# Recognition along a strand edge: a minibinder for a DNA polymerase V subunit

A lone tryptophan stands out among the phenylalanines, aliphatic side chains and basic residues of this site on the autoproteolytic subunit of translesion error-prone DNA polymerase V, from Pseudomonadota. Nothing here has been assayed: all structures and effects on binding are a model's predictions.

Target sequence: MRWPVQAGFPSPAEDDQEPAIDLNALLVPHPEATFLLRVRGHSMTGAGIDDGDVLLVDKALTPSHGRIVIAVVDGEFTVKRLHLSGDGVRLEAANPDYAPIRFQDGQELQVWGVVTRVIKTL

Starting 74-residue binder: MSEEEERYERELEEGLRALFGYLPDEDDENELELYFEMEVGGRIFEGWVPATPENIALFERLRRLYAEYRRARQ

Modelled complex:
């Protein structure tokens, strides 16, 4: 699937010798693994992700500690912060009103993709 | 709110949910929506759908099929 929104700054003229900024190259290194997801809810407000924001999600990236990810929890896709330590794996909301999700022995974390950008409509 | 008022509210909400499939302003734990855009047979399909496991799996299948469809049109 191609990128559903073409983002770029218009150039004043095509014969301008200055190169145009290629936002797709900057923001979408893996187009075939990139998805847009819109947030509904308030679990990540402490990370600056608000209801109605659009997330740029890359399935080709390997998740690491502290990254915001799209995970599958109880059969549902959700956005959380990934906490990896020697003590275990947790998925944390960025909102004190939401409890963290812990994984016990034998449970597997299913990270679907890594959030690389938050797109806000002002 | 009186006990009778609460009963009427509950009955109205039940009926409205049945009529509309949900209640307006109800907190919905469906945290994510998936964006799609495809053009098939000159018709544009564009929008947001709940990012349920079923919808995600279906969209990933459609995305692969759409790539094949686009290649066949070139």
């Amino acid at each position: 699937m191609r990128w559903p929104v073409q983002a770029g700054f218009p150039s004043p003229a095509e014969d301008d010798q200055e190169p145009a900024i290629d936002l797709n190259a900057l923001l979408v290194p893996h187009p075939e693994a990139t998805f847009l997801l819109r947030v509904r809810g308030h679990s990540m407000t402490g990370a600056g992700i608000d209801d109605g924001d659009v997330l740029l999600v890359d399935k080709a990236l390997t998740p690491s500690h502290g990254r915001i990810v799209i995970a599958v929890v109880d059969g549902e896709f959700t956005v959380k912060r990934l906490h990896l330590s020697g003590d275990g794996v947790r998925l944390e909301a960025a909102n004190p009103d939401y409890a963290p999700i812990r994984f016990q022995d034998g449970q597997e974390l299913q990270v679907w993709g890594v959030v690389t950008r938050v797109i806000k409509t002002l | 709110m009186s006990e009778e008022e609460e009963r009427y509210e509950r009955e109205l909400e039940e009926g409205l949910r049945a009529l509309f499939g949900y209640l307006p302003d109800e907190d919905d734990e469906n945290e994510l929506e998936l964006y799609f855009e495809m053009e098939v047979g000159g018709r544009i399909f564009e929008g947001w759908v709940p990012a349920t496991p079923e919808n995600i799996a279906l969209f990933e299948r459609l995305r692969r099929l759409y790539a094949e469809y686009r290649r066949a049109r070139q």

The binder's first strand pairs with the target strand bearing Leu36 and Arg38, while its second helix lies against target Phe35, Phe77 and Trp112. Each mutant derives from the best design so far, called the parent.

## 1. E33Y/W48Q/A51W

In the presence of E33Y/W48Q/A51W, predicted binding is diminished. The mutant has no reliable placement. Losing Glu33's salt bridges to target Arg38 and Arg40, or Trp48's packing, could be responsible.

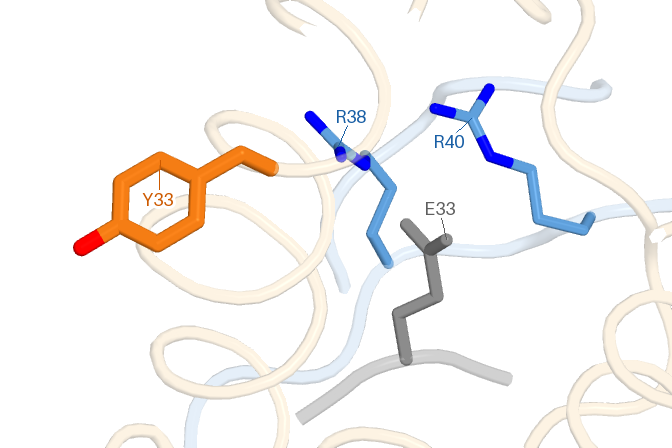
E33Y laid onto the parent's pose, with the old side chain gray, the new one orange, and target Arg38 and Arg40 blue. In every panel, a dashed line is a polar contact in that particular model; the description keeps to bonds found in a majority of the models.

## 2. L34V

After L34V, the computed affinity is higher, and this mutant becomes the parent. Valine keeps target Leu37 but gives up Phe35. Binder Trp48 gains target Leu36, while binder Glu60 leaves Phe35. These exchanges do not clearly explain the gain.

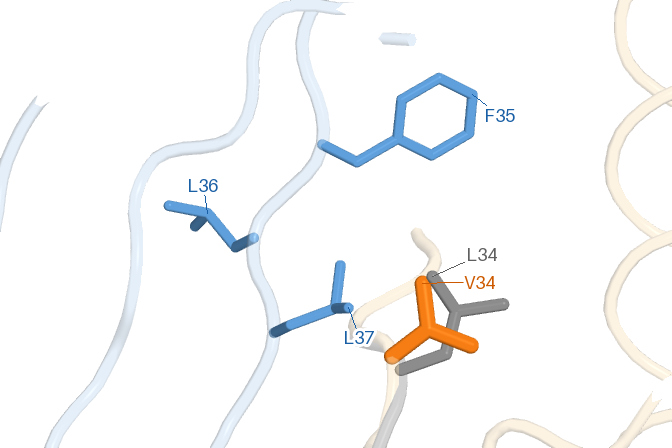
L34V beside target Phe35, Leu36 and Leu37.

## 3. L32A

The binder carrying L32A underperforms the parent in predicted binding. Leu32 reaches from the first strand into a pocket lined by target Leu37, Val39, Ile70, Phe77 and Thr78. Alanine seems too small to fill it: the binder shifts, and its Glu31 loses hydrogen bonds to target Arg40 and Thr78.

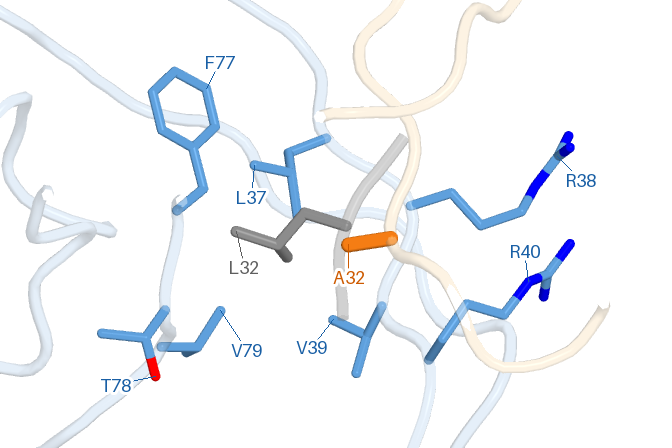
L32A among target Leu37, Val39, Phe77 and Thr78.

## 4. V34Y

As far as modelled binding goes, V34Y is about neutral, and valine stays. Tyrosine also rests on target Leu37, suggesting room for a ring, although binder Tyr35 and Ile56 lose their packing against target Leu36 and Trp112, respectively.

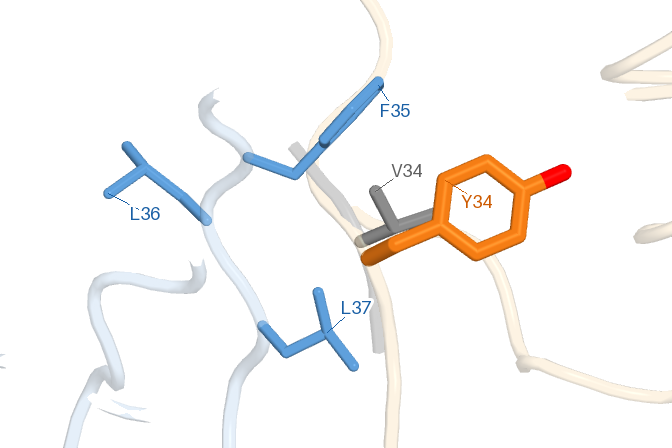
V34Y beside target Phe35, Leu36 and Leu37.

## 5. E31S/L32A/V34I

Grafting E31S/L32A/V34I onto the parent loosens its predicted grip. The binder shifts, Ser31 lacks glutamate's links to target Thr78 and Lys80, and Ala32 retains only Leu37 of the pocket. Ile34 meets target Phe35 and Trp112. L32A, already unfavorable alone, probably contributes.

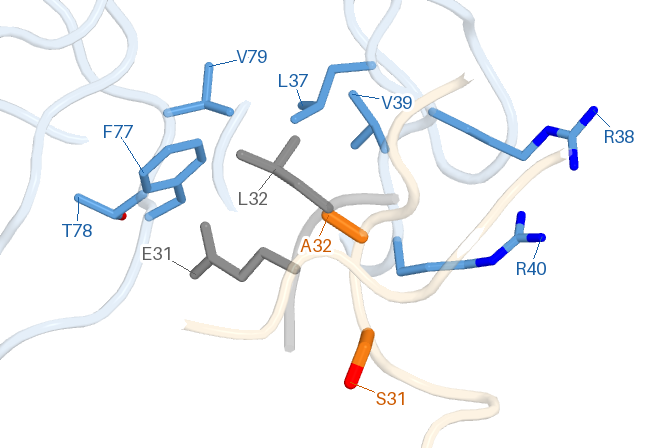
L32A and E31S near target Leu37, Arg40, Phe77 and Thr78.

## 6. E33D

With E33D present, binding appears enhanced in the model, and the replacement is carried forward. Aspartate preserves the backbone pairing with target Arg38 and the salt bridges to Arg38 and Arg40, while its packing moves from Arg38 to Arg40. The shorter acid may hold the same charges together with less flexibility to lose.

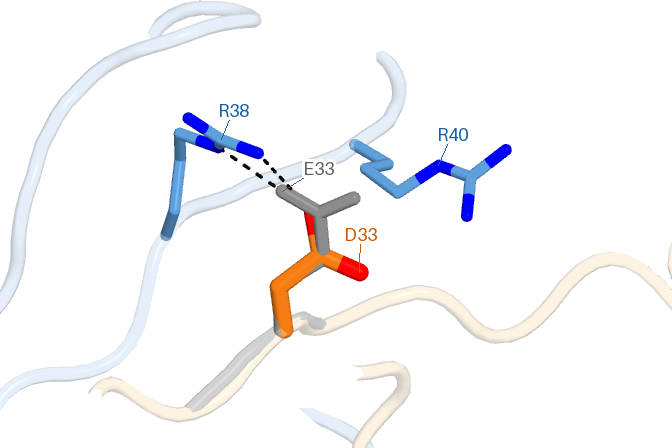
E33D with target Arg38 and Arg40.

## 7. L32R

After L32R, the expected affinity is far lower. Arginine abandons the pocket and merely grazes target Arg38, and binder Glu31 detaches from target Arg40 and Thr78. Burying a charge among nonpolar side chains is presumably too costly.

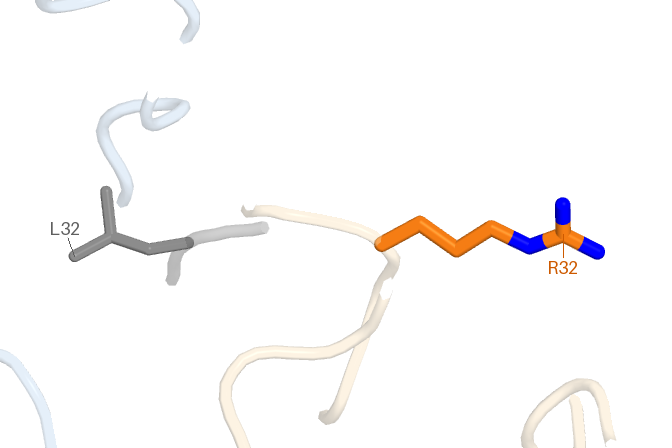
L32R, with the parent laid onto the new pose.

## 8. L32T/D33Y/P53S

The L32T/D33Y/P53S mutant falls far short of the parent in computed binding. Thr32 and Ser53 form hydrogen bonds to the target backbone at Phe77 and Gly75, respectively, and Tyr33 forms one to target Arg40. These apparently cannot repay the loss of leucine's packing and aspartate's salt bridges.

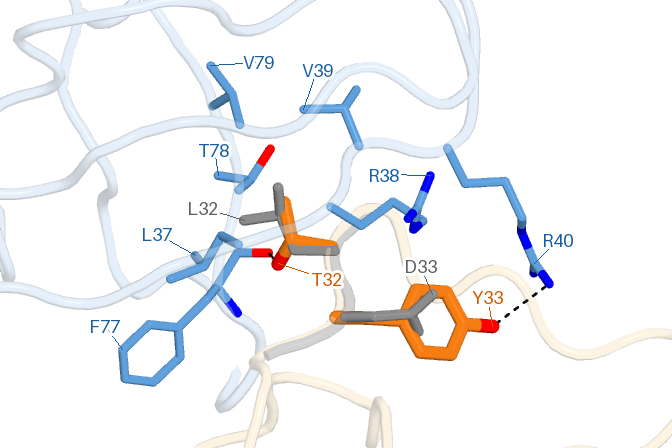
L32T and D33Y near target Leu37, Arg38, Arg40 and Phe77.

## 9. V34I/A51Y/I56W

For predicted binding, V34I/A51Y/I56W is detrimental. Tyr51, in a loop, reaches target Leu37, Phe77 and Trp112, and both Ile34 and Trp56 add target Phe35. However, binder Glu60 loses its salt bridge to target Lys59. The added bulk may disturb the helix's seating, but no single replacement can be blamed.

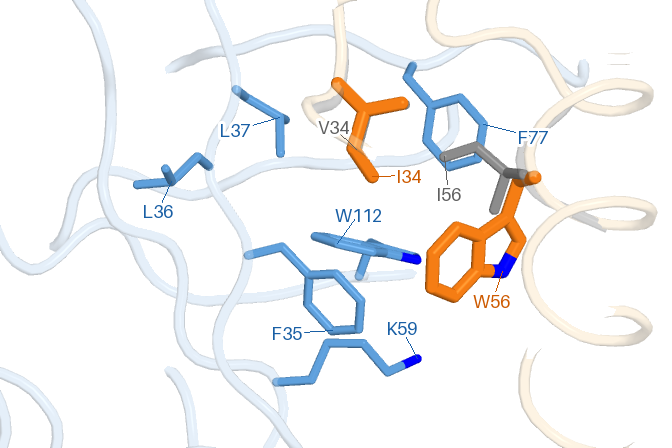
I56W and V34I near target Phe35, Lys59, Phe77 and Trp112.

## 10. E31N

Introducing E31N weakens the parent's modelled hold on the target. This loop position keeps its backbone hydrogen bond with target Arg40 but loses Thr78, Val79 and the salt bridge to Lys80. Glutamate's reach and charge both seem useful.

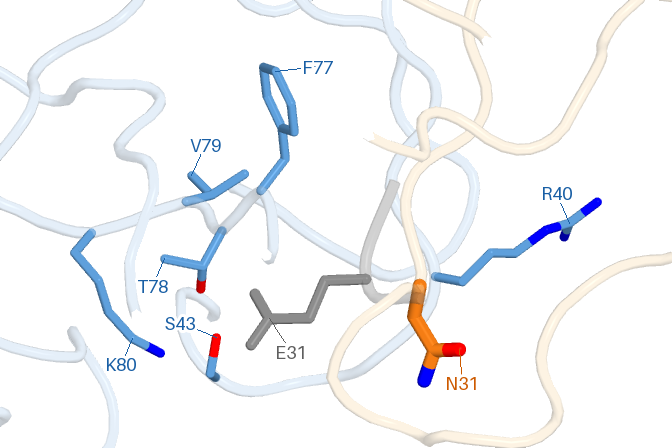
E31N near target Arg40, Thr78, Val79 and Lys80.

## 11. L32I

In the presence of L32I, computed binding is diminished. Isoleucine still touches target Leu37, Val39, Phe77 and Val79, but misses Ile70 and Thr78. Since it is an isomer of leucine, branched nearer the backbone, the pocket appears to select for shape as well as hydrophobicity.

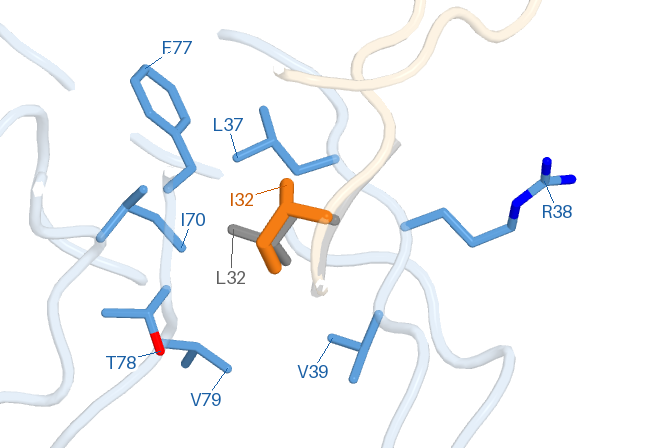
L32I among target Leu37, Val39, Ile70 and Phe77.

## 12. W48P

After W48P, the predicted affinity is lower. The indole on the binder's second strand covers target Leu36, Leu37, Arg38 and Val54, whereas proline reaches only Arg38. Lacking a backbone NH, proline may also unsettle the strand.

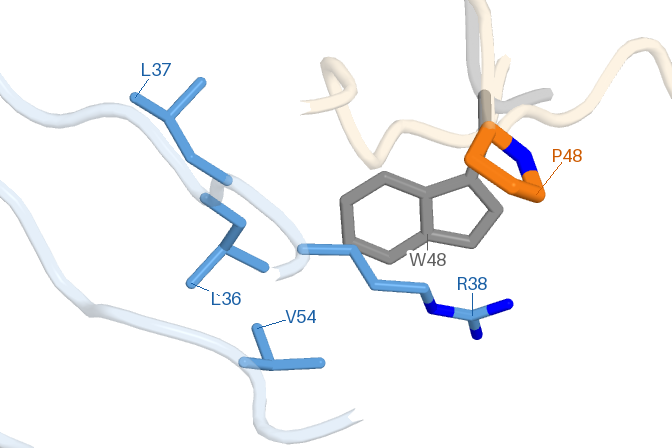
W48P with target Leu36, Leu37, Arg38 and Val54.

## 13. E31D/L32D/W48I

The binder carrying E31D/L32D/W48I is predicted to bind far less well than the parent. No dependable arrangement emerges. A carboxylate in place of the pocket-filling leucine is a likely cause, though the shorter side chains at 31 and 48 may add to it.

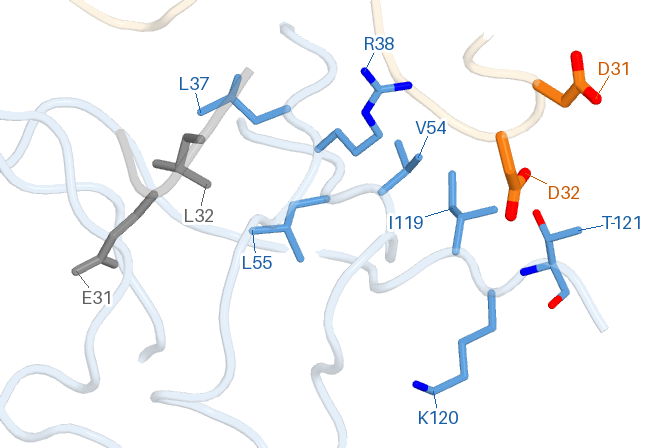
L32D and E31D laid onto the parent's pose, with target Leu37, Arg38, Val54 and Leu55.

## 14. L32Q/W48Q/A51V

As far as computed binding goes, L32Q/W48Q/A51V is strongly detrimental. The model cannot place this mutant with confidence. Polar amides replace both Leu32 and Trp48, plausibly removing much of the nonpolar surface that meets target Leu37 and its neighbors.

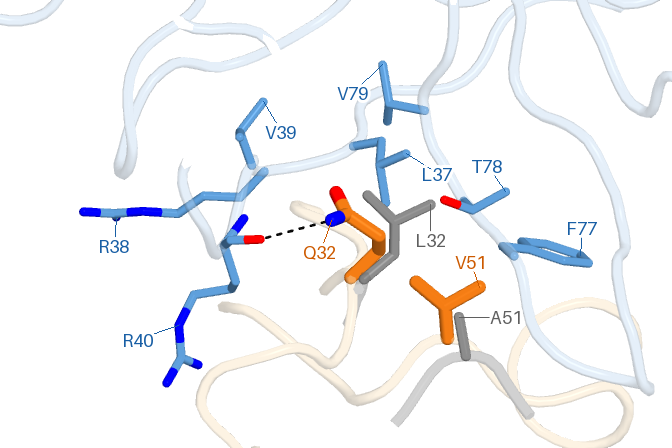
L32Q and A51V with target Leu37, Val39, Phe77 and Val79.

## 15. P24A

Grafting P24A onto the parent improves its predicted grip, and alanine is retained. Proline makes no lasting target contact, and alanine only brushes target Arg38 and Arg40. Elsewhere, binder Arg63 gains a hydrogen bond to the backbone of target Pro31. Perhaps the freer loop settles better, since direct contact explains little.

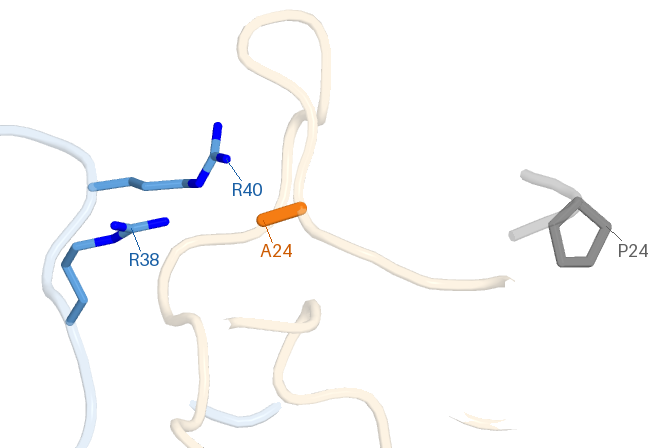
P24A near target Arg38 and Arg40, with the parent laid onto the new pose.

## 16. E37A

With E37A present, modelled binding appears essentially unaffected, and the parent stands. Neither side chain steadily engages the target from this first-strand position, which probably accounts for the indifference.

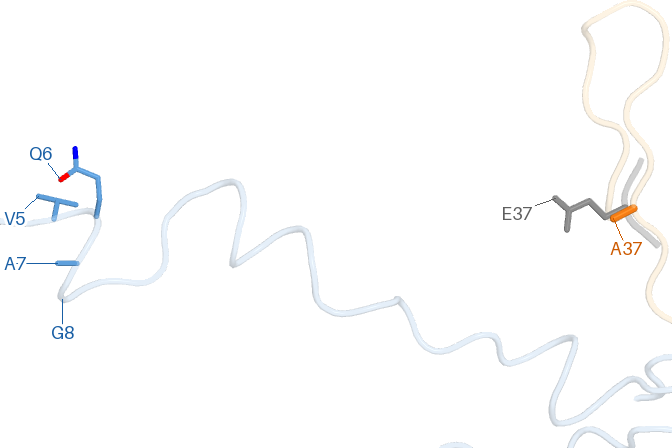
E37A with target Val5, Gln6, Ala7 and Gly8.

## 17. E31L/D33E/I56K

After E31L/D33E/I56K, the computed affinity is much lower. Leu31 forfeits the links to target Thr78 and Lys80, Glu33 keeps a salt bridge only to target Arg38, and Lys56 leaves target Phe77 and Trp112. The binder shifts, and its Asp25 and Asp28 lose backbone hydrogen bonds to target Arg40. Polar and nonpolar losses cannot be separated here.

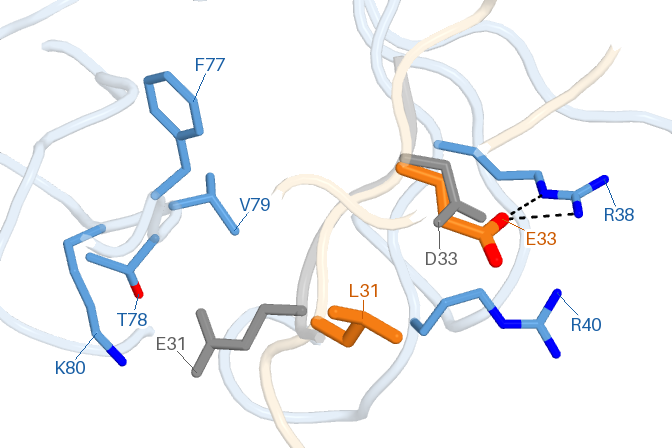
E31L and D33E near target Arg38, Arg40, Thr78 and Lys80.

## 18. Y22H/V34L/Y35R

The Y22H/V34L/Y35R mutant outperforms the parent in predicted binding and takes its place. His22, like tyrosine, has no steady target contact, and the restored Leu34 rests on target Leu37 as valine does. Arg35 preserves both pairing and packing with target Leu36, which binder Trp48 no longer touches. These contacts neither explain the gain nor single out a replacement.

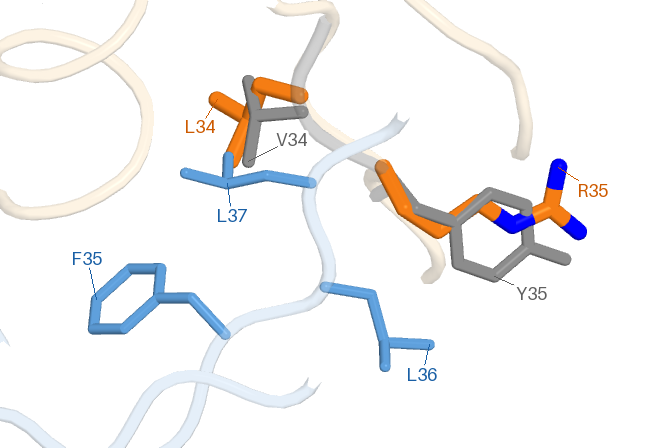
V34L and Y35R beside target Phe35, Leu36 and Leu37.

## 19. E31D/L32D/D33R

For expected binding, E31D/L32D/D33R is severely detrimental. No trustworthy pose is found. In the parent's geometry, Asp32 would face the nonpolar pocket and Arg33 would confront target Arg38 and Arg40, so desolvation and repulsion are plausible penalties.

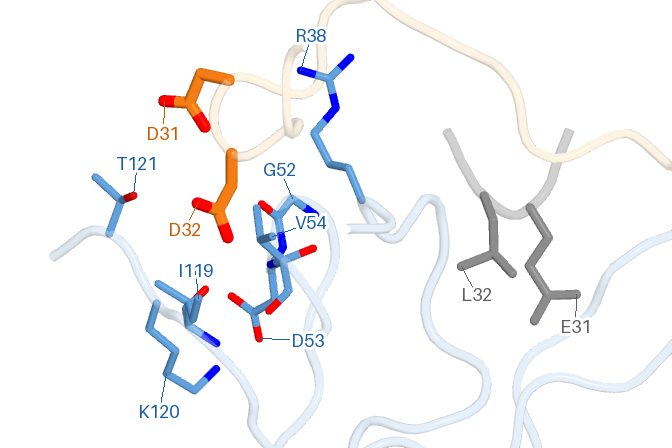
L32D and E31D laid onto the parent's pose, with target Arg38, Gly52, Asp53 and Val54.

## What the target asks of a binder

The best design overall is mutant 18, which differs from the start by Y22H/P24A/E33D/Y35R. It is predicted to bind far better than the start, with a confidently modelled interface.

Final sequence: MSEEEERYERELEEGLRALFGHLADEDDENELDLRFEMEVGGRIFEGWVPATPENIALFERLRRLYAEYRRARQ

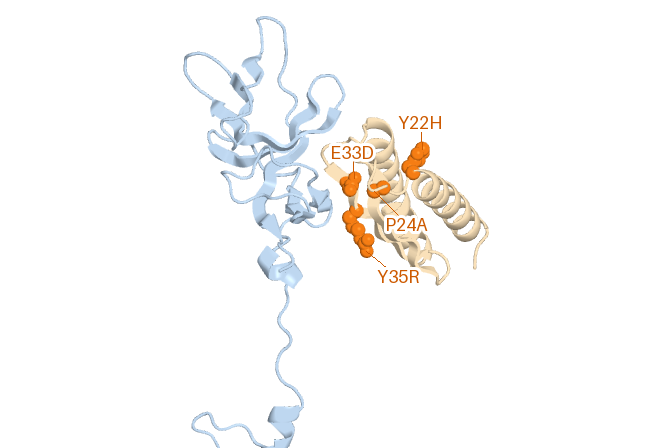
The final complex, with the target pale blue, the binder pale orange and side chains that differ from the start as orange spheres.

The predictions favor a paired strand anchored by leucine at binder position 32, in the pocket around target Leu37, Val39, Ile70 and Phe77. Acids flank this anchor: a long Glu31 for target Thr78 and Lys80, and a short Asp33 for target Arg38 and Arg40. Binder Trp48 supplies a broad nonpolar face. On the second helix, Pro53, Ile56 and Phe59 cover the target's aromatic residues, although none is tested alone. Position 34 accepts several hydrophobic side chains, and alanine is favored over proline at 24.

The predictions argue against shrinking, rebranching or charging Leu32, removing its flanking acids, or putting proline at 48. Added hydrogen bonds and aromatic bulk bring no predicted benefit in the mutants that also sacrifice existing packing or salt bridges.